# Nanobody design against a KTSC domain-containing protein

The target is a KTSC domain-containing protein from Actinomycetes, possibly a single domain of it. Its binding site combines helical surface with neighbouring loops.

Target sequence: MRRRAVESSSVRSVGWSDGTLELEYVNGYVYQYLDVPQPTFAALMAASSIGAYVNEHIKPYYDFRES

Starting nanobody (VHH): QVQLVESGGGLVQAGGSLRLSCAASGSVSSIIAVGWYRQAPGKERELVAAIRLSSGRPYYADSVKGRFTISRDNAKNTVYLQMNSLKPEDTAVYYCAARTRLTAYPYWGQGTQVTVSS

Predicted structure:
């Protein structure tokens, strides 16, 4: 999956493809969040704080796996 | 469109229990997760618990872990919040919210009052 670098203290890069949201954290871990709608990805990329958006709107609601 | 109706709120003494229900109707097949939020007077609304409907995997805020249990009945399109060992600090309006595969925003219920007396 292709990712884009983002400006965040906790997240290095973000990608989305076919409902899978992939986050590379600054500590080197890569997580895939499943069944994430495209509008949710767009809102994440537009958020004033990507890290806060992930904690409030992604982690509680979407199943995930370590990549 | 998704419509949500909460029920099960009320007045209870500290140490008591309540079970909240969130019944969903409309485009229920689009729902991917349901969360329970609460808002006390003068405070910001906070996420209390959430459940991912496909896996049944729960999420709990630290303030309620071990006391609250979220569960689902997909056949009835209903999510439950079992609240045990209630404290006066749990007093709030409780809202359920459904997140769908179609939009970034959740659909909200109208809320149910929970009041825990000392």
């Amino acid at each position: 999956m292709r990712r884009r670098a983002v400006e965040s203290s906790s997240v290095r890069s973000v990608g989305w493809s076919d409902g899978t949201l992939e986050l590379e954290y600054v500590n080197g871990y890569v997580y895939q969040y499943l069944d994430v709608p495209q509008p949710t990805f767009a809102a994440l990329m537009a958020a004033s704080s990507i890290g806060a958006y992930v904690n409030e709107h992604i982690k509680p609601y979407y199943d995930f796996r370590e990549s | 469109q998704v419509q949500l109706v909460e029920s099960g709120g009320g007045l209870v003494q500290a140490g008591g229990s309540l079970r909240l229900s969130c019944a969903a109707s409309g485009s229920v097949s689009s729902i991917i997760a349901v969360g329970w939020y609460r808002q006390a007077p003068g405070k910001e609304r906070e996420l209390v618990a959430a459940i991912r409907l496909s896996s049944g995997r729960p999420y709990y805020a630290d303030s309620v872990k071990g006391r609250f249990t979220i569960s689902r009945d997909n056949a009835k399109n209903t999510v439950y919040l079992q609240m045990n060992s209630l404290k006066p600090e749990d007093t709030a309006v409780y809202y359920c919210a459904a997140r769908t595969r179609l939009t970034a925003y959740p659909y909200w219920g109208q809320g149910t009052q929970v009041t825990v007396s000392s």

Both chains are numbered sequentially, without an antibody numbering scheme. Every structure and binding change here comes from computer prediction, with no lab measurement.

At the start, the binder's A33, Y37, L47, A50, R52 and R99 surround the target's Y61, while R52 and S55 make polar contacts with the target's D63. Each mutant is built on the running best and compared with it.

## 1. R101G

The binder's R101, in CDR3, only grazes the target's P37. Replacing it with glycine weakens predicted binding, and the mutant has no reliable pose. So faint a contact hardly explains this; glycine may make the loop too flexible.

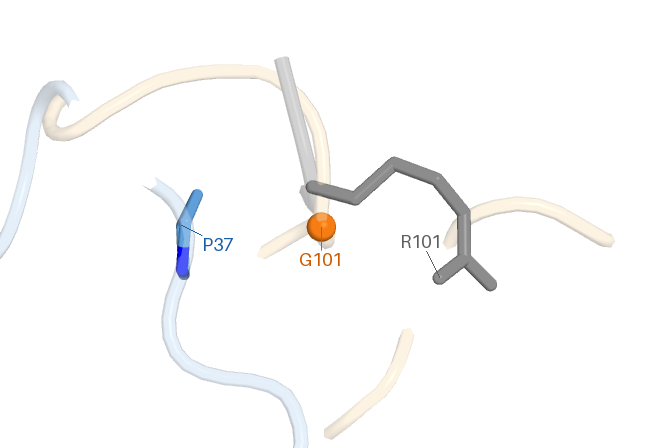
R101G beside the target's P37, with the old side chain in gray, the new one in orange and target residues in blue. In every panel, a dashed line is a polar contact in that particular model; a bond that most other predictions lack is treated as absent in the text.

## 2. G35I+S55N

In the binder, G35 of CDR1 brushes the target's Y61, and S55 of CDR2 hydrogen-bonds to the target's D63. The predicted effect is negative, with no convincing placement of the nanobody. Isoleucine could crowd Y61, or the longer asparagine could misalign the bond to D63.

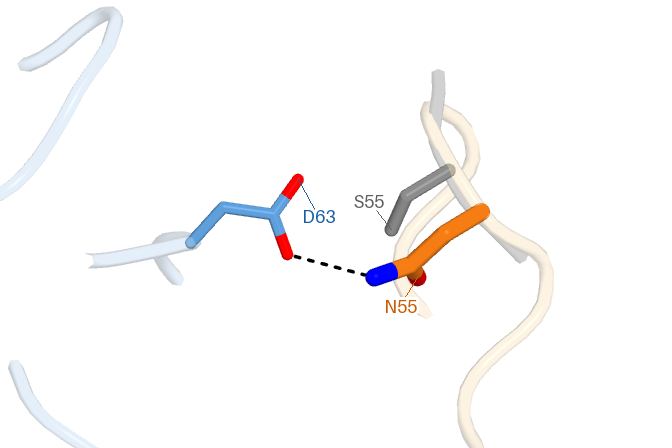
S55N with the target's D63.

## 3. Y59S+R101L

The binder's Y59, in CDR2, rests on the target's P60, while R101 skims the target's P37. This pair is predicted to be deleterious and yields no dependable complex. Serine probably cannot replace an aromatic ring stacked on proline, although the loss of R101 may also contribute.

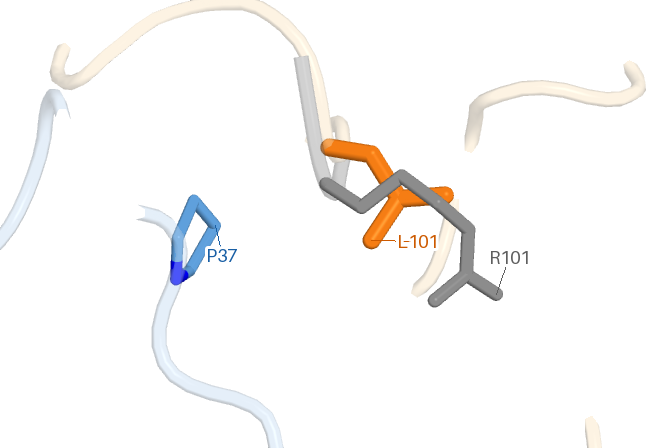
R101L with the target's P37.

## 4. R99I+A104P

Both mutations lie in CDR3. R99 hydrogen-bonds to the target's H57 and lies against its Y61, and A104 sits on its P39. The pair is predicted to be neutral, so the running best stays.

I99 keeps the Y61 contact without the hydrogen bond, P104 still meets P39, and the binder's R101 settles onto the target's P37. Nonpolar packing may offset the lost bond.

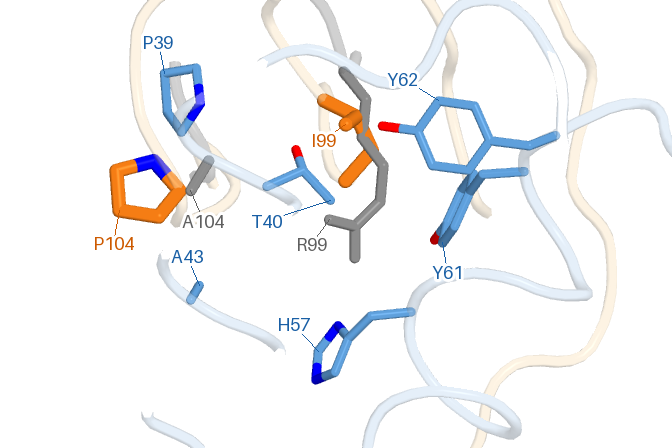
R99I+A104P among the target's P39, H57 and Y61.

## 5. I32Q

The binder's I32, in CDR1, packs against the target's P37 and Y62. With glutamine here, predicted binding is stronger, and I32Q is carried forward.

Q32 gives up Y62, keeps P37 and hydrogen-bonds to the backbone of the target's D35. This loop edge seems to suit a side chain that can both pack and satisfy a polar backbone group.

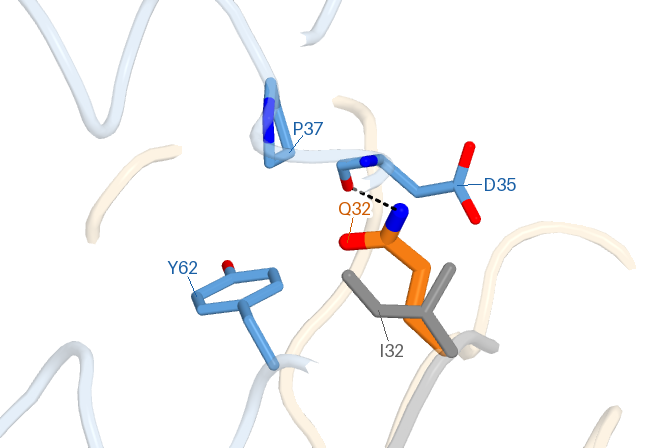
I32Q with the target's D35, P37 and Y62.

## 6. R99K+P106N

In CDR3, R99 bonds to the target's H57 and leans on its Y61, whereas P106 has no consistent partner. The predicted effect is strongly positive, and both mutations join the running best.

K99 preserves both interactions and also packs against H57, which N106 lightly touches. The slimmer lysine may fit better between the two rings, or removing proline may relax the loop; their shares cannot be separated.

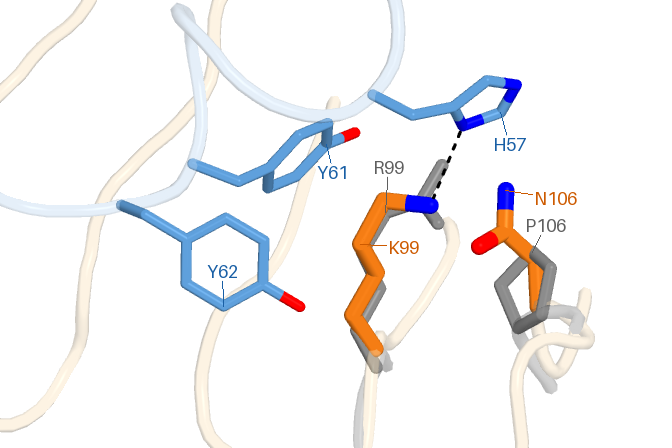
R99K+P106N near the target's H57, Y61 and Y62.

## 7. T103R

The binder's T103, in CDR3, makes glancing contact with the target's P39 and T40. Arginine is predicted to be deleterious. R103 touches the same residues just as lightly, so the contacts offer no explanation.

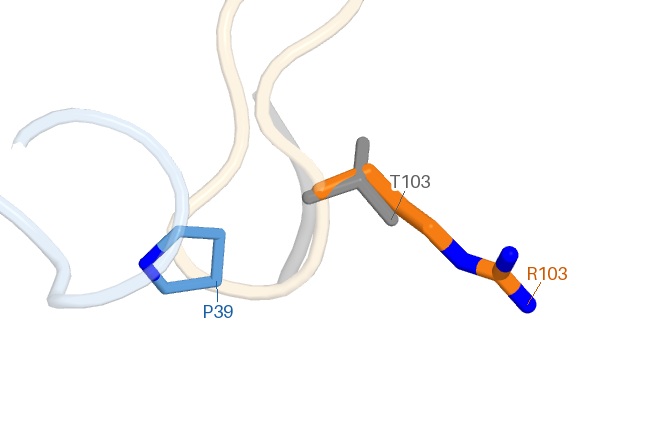
T103R beside the target's P39.

## 8. A33N+K99A

The binder's A33 (CDR1) and K99 (CDR3) both press on the target's Y61, and K99 also engages the target's H57. Predicted binding is much weaker, and no trustworthy pose emerges. Asparagine adds polar bulk beside Y61 while alanine strips away a long packing side chain, and either could spoil the ring's enclosure.

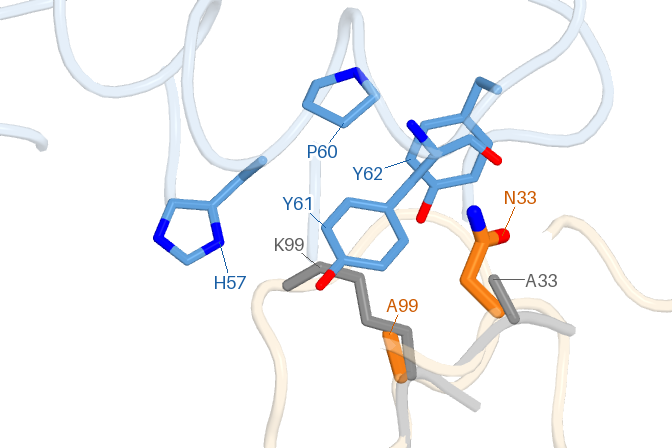
A33N+K99A laid onto the earlier design's pose, with the target's H57 and Y61.

## 9. R57K+Y59N+A104K

In the running best, R57 of CDR2 forms a salt bridge with the target's D63 and a hydrogen bond to its Y62 backbone. The binder's Y59 and A104 cover the target's P60 and P39, respectively. The predicted effect is strongly negative, leaving the binding mode uncertain.

Lysine keeps arginine's charge but lacks its broad hydrogen-bonding head, and both proline contacts receive polar replacements. Any of these could be responsible.

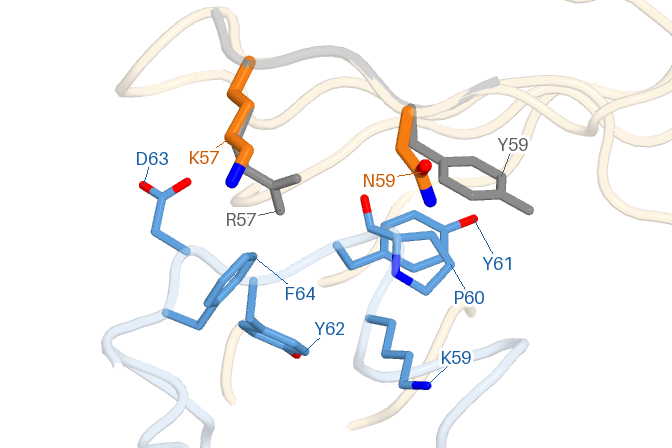
R57K+Y59N laid onto the earlier design's pose, with the target's P60, Y62 and D63.

## 10. Q32Y+R52K

The binder's Q32 contacts the target's D35 backbone and P37. R52, in CDR2, now salt-bridges to the target's D35, bonds to its Y61 backbone and packs on its Y62. Together the mutations are predicted to be highly deleterious, and the nanobody cannot be placed reliably. Tyrosine may be too bulky to reproduce glutamine's backbone bond; lysine's part is unresolved.

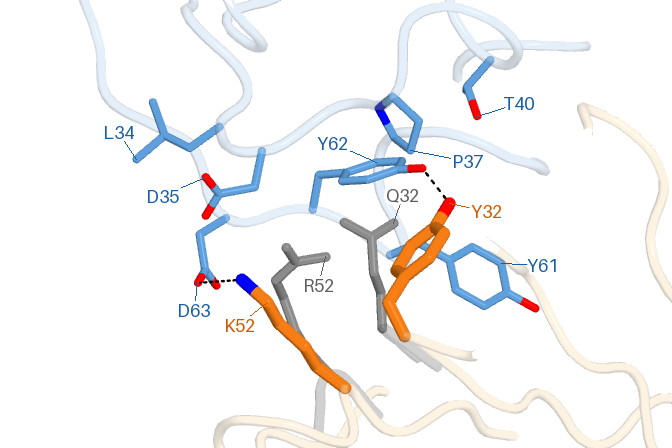
Q32Y+R52K with the target's D35, P37, Y61 and Y62.

## 11. V34M+R52S+K99I

The binder's V34, in CDR1, just reaches the target's Y61. R52 engages the target's D35, Y61 and Y62, and K99 its H57 and Y61. Predicted binding is far weaker, with no credible pose.

Isoleucine at 99 is tolerated in mutant 4, in a different background. The cause here may be the combined loss of polar contacts, or methionine disturbing CDR1.

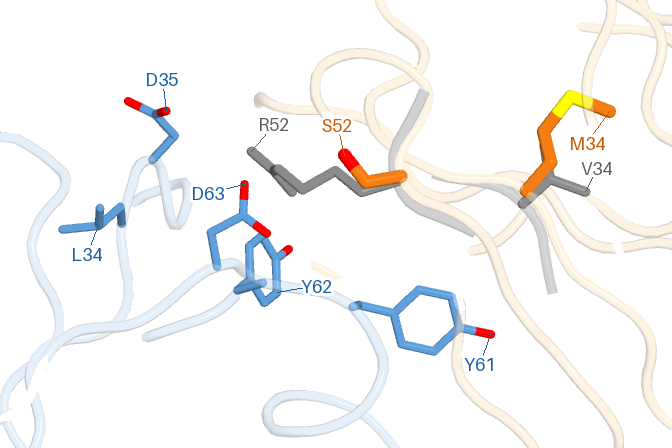
V34M+R52S laid onto the earlier design's pose, with the target's D35, Y61 and Y62.

## 12. A50Y+R57E

In CDR2, A50 sits against the target's Y61, and R57 binds the target's D63 and Y62 backbone. The pair has a large negative predicted effect and gives no well-defined complex. Tyrosine probably overfills the space beside Y61, and glutamate would repel D63; either might suffice.

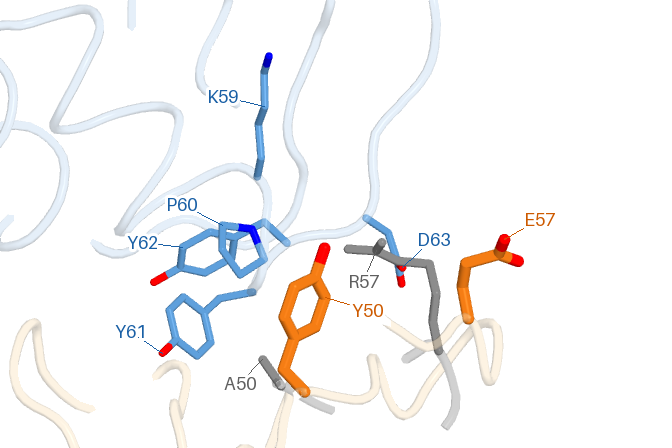
A50Y+R57E with the target's Y61, Y62 and D63.

## 13. R52A+L102Y+N106Y

The binder's R52 contacts the target's D35, Y61 and Y62. In CDR3, L102 brushes the target's P39 and N106 its H57. The combination is predicted to be beneficial and becomes the running best.

A52 only skims the target's Y61 and D63, and Y102 remains marginal at P39. Y106 hydrogen-bonds to H57 and packs on H57 and Y61, while the binder's K99 shifts from H57 to the target's Y62. These contacts may compensate for the missing salt bridge. R52 is dispensable here, so its loss alone may not explain mutants 10 and 11.

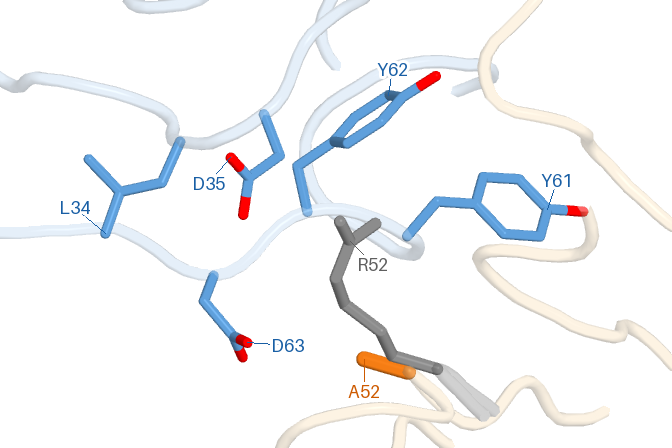
R52A with the target's D35, Y61, Y62 and D63.

## 14. Y105E+Y106N

In CDR3, Y105 has no persistent target contact, while Y106 engages the target's H57 and Y61. Predicted binding is stronger, and both mutations are kept, returning position 106 to asparagine.

Neither new residue contacts the target steadily. The binder's K99 leaves the target's Y62 and regains its bond and packing with H57, and framework Y37 gains a hydrogen bond to the target's E56. The benefit seems indirect, perhaps from giving K99 room.

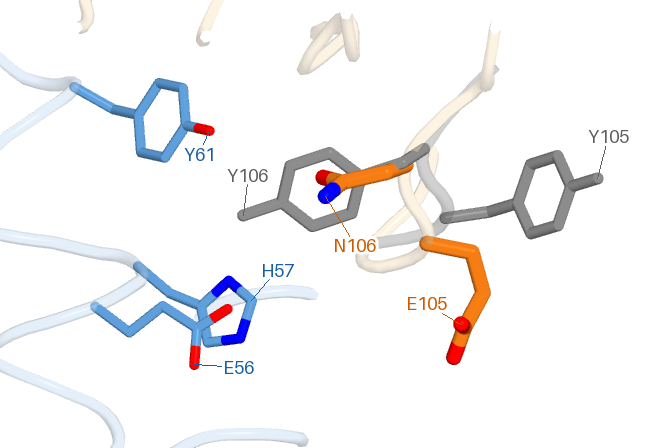
Y105E+Y106N near the target's E56, H57 and Y61.

## 15. V34Y+A104N

The binder's V34 lightly touches the target's Y61, and A104 rests on the target's P39. The predicted effect is sharply negative.

Y34 remains peripheral, while N104 keeps P39, packs on the target's T40 and hydrogen-bonds to its T40 and Y53. However, the binder loses Q32's packing on P37, Y37's bond to E56 and K99's bond to H57. Either larger side chain may push the nanobody out of register.

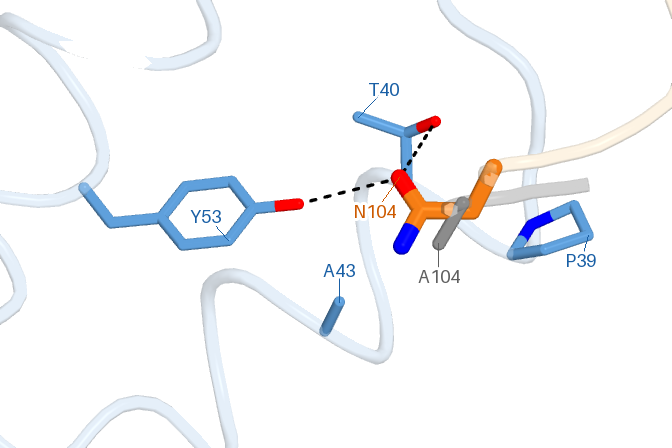
A104N with the target's P39, T40, A43 and Y53.

## 16. S54T+A104Y

S54, in CDR2, grazes the target's D63, and the binder's A104 meets the target's P39. This mutant is predicted to bind much more weakly.

T54 is just as marginal. Y104 spreads over the target's P39, T40 and A43, but the binder's Y37 loses its bond to the target's E56. The ring may wedge the partners apart, though threonine's role is not isolated.

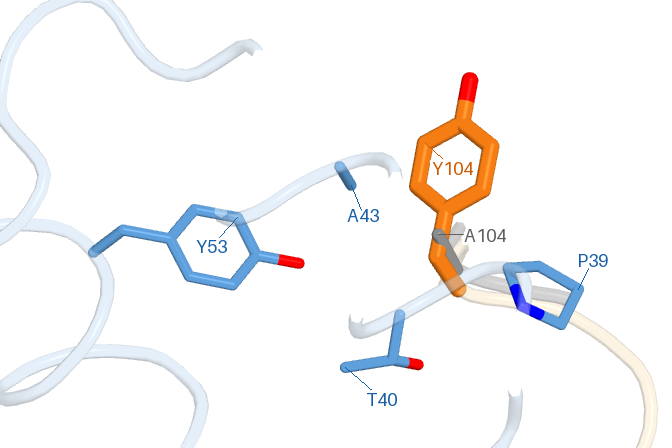
A104Y with the target's P39, T40, A43 and Y53.

## 17. R57W

The binder's R57 now bonds to the backbone of the target's K59 and Y62, salt-bridges to its D63 and packs on its F64. Tryptophan is predicted to be deleterious.

W57 retains only a faint touch on D63, and the bond from the binder's Y37 to the target's E56 disappears. A neutral, rigid ring apparently cannot replace arginine's charge and multiple hydrogen-bond donors.

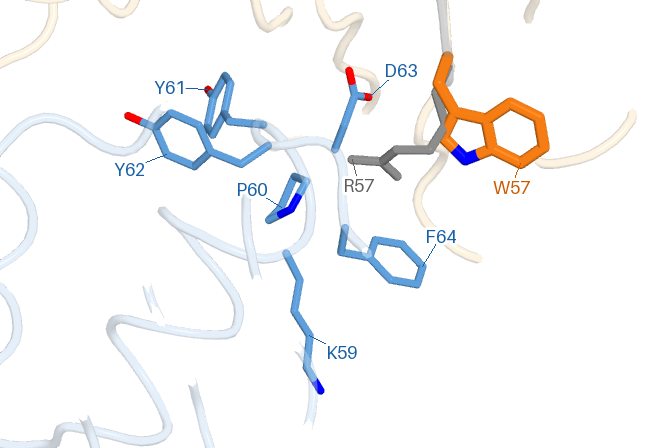
R57W with the target's K59, Y62, D63 and F64.

## 18. S55H+K99G

The binder's S55 hydrogen-bonds to the target's D63, and K99 holds the target's H57 and Y61. Predicted binding is much weaker.

The nanobody adopts a different pose. H55 bonds to the target's A43 backbone and packs on its A46, A47 and Y53, while G99 skims its P37, P39 and T40. Removing anchors from both CDR2 and CDR3 probably undermines the original orientation.

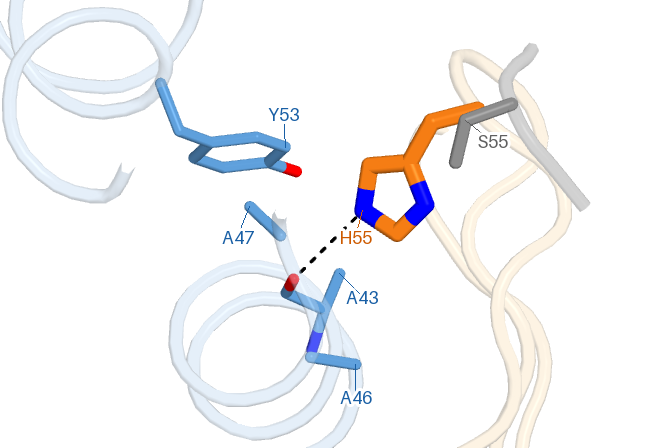
S55H with the target's A43, A46, A47 and Y53, the old binder laid onto the new pose.

## 19. Y59L+A104V

The binder's Y59 and A104 lie on the target's P60 and P39, respectively. The predicted effect is strongly negative, and no reliable pose is found. Both replacements are hydrophobic, which suggests that shape matters: leucine lacks a flat ring, and valine branches close to the backbone.

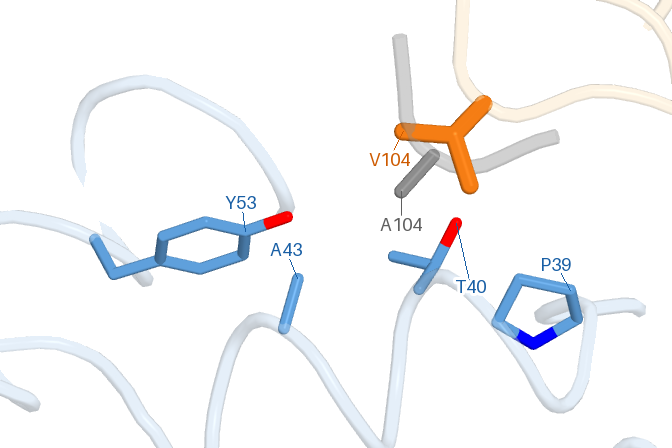
A104V with the target's P39, T40, A43 and Y53.

## Final design and what the target wants

The overall best is mutant 14, which differs from the start by I32Q+R52A+R99K+L102Y+Y105E+P106N. Its modelled interface is confident, and its predicted binding is far stronger than the starting design's.

Final sequence: QVQLVESGGGLVQAGGSLRLSCAASGSVSSIQAVGWYRQAPGKERELVAAIALSSGRPYYADSVKGRFTISRDNAKNTVYLQMNSLKPEDTAVYYCAAKTRYTAENYWGQGTQVTVSS

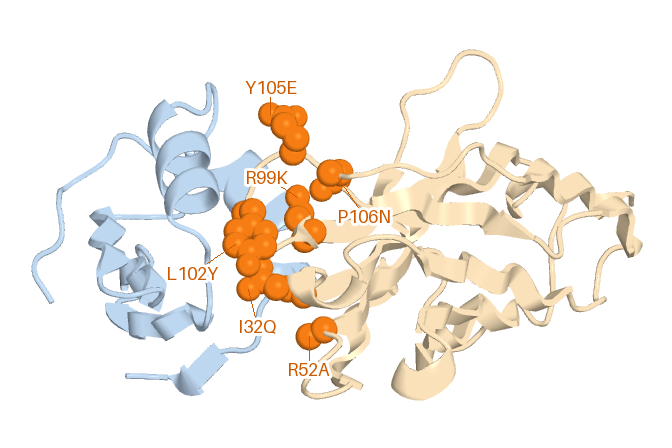
The final complex, with the target in pale blue, the binder in pale orange and side chains that differ from the start as orange spheres.

The predictions favor a close fit around the target's P60 and Y61, built from the binder's small A33 and A50, framework Y37 and L47, and aromatic Y59. Polar anchors surround this core. They favor glutamine at binder position 32 for the target's D35 backbone, and arginine at 57 for its D63 and nearby backbone. The best design also uses S55 to bond to the target's D63, Y37 to reach its E56, and the long, slim K99 to engage its H57 and Y61. At binder position 104, facing the target's P39, compact alanine is retained and proline appears tolerable.

The predictions disfavor replacing the binder's R57, Y59 or R101, placing arginine at 103, cutting 99 down to alanine or glycine, and adding bulk at 33, 34, 35, 50 or 104. Most of these warnings come from combined mutations, so individual blame is uncertain. Extra contacts at the rim do not improve predicted binding when established ones are lost along the way.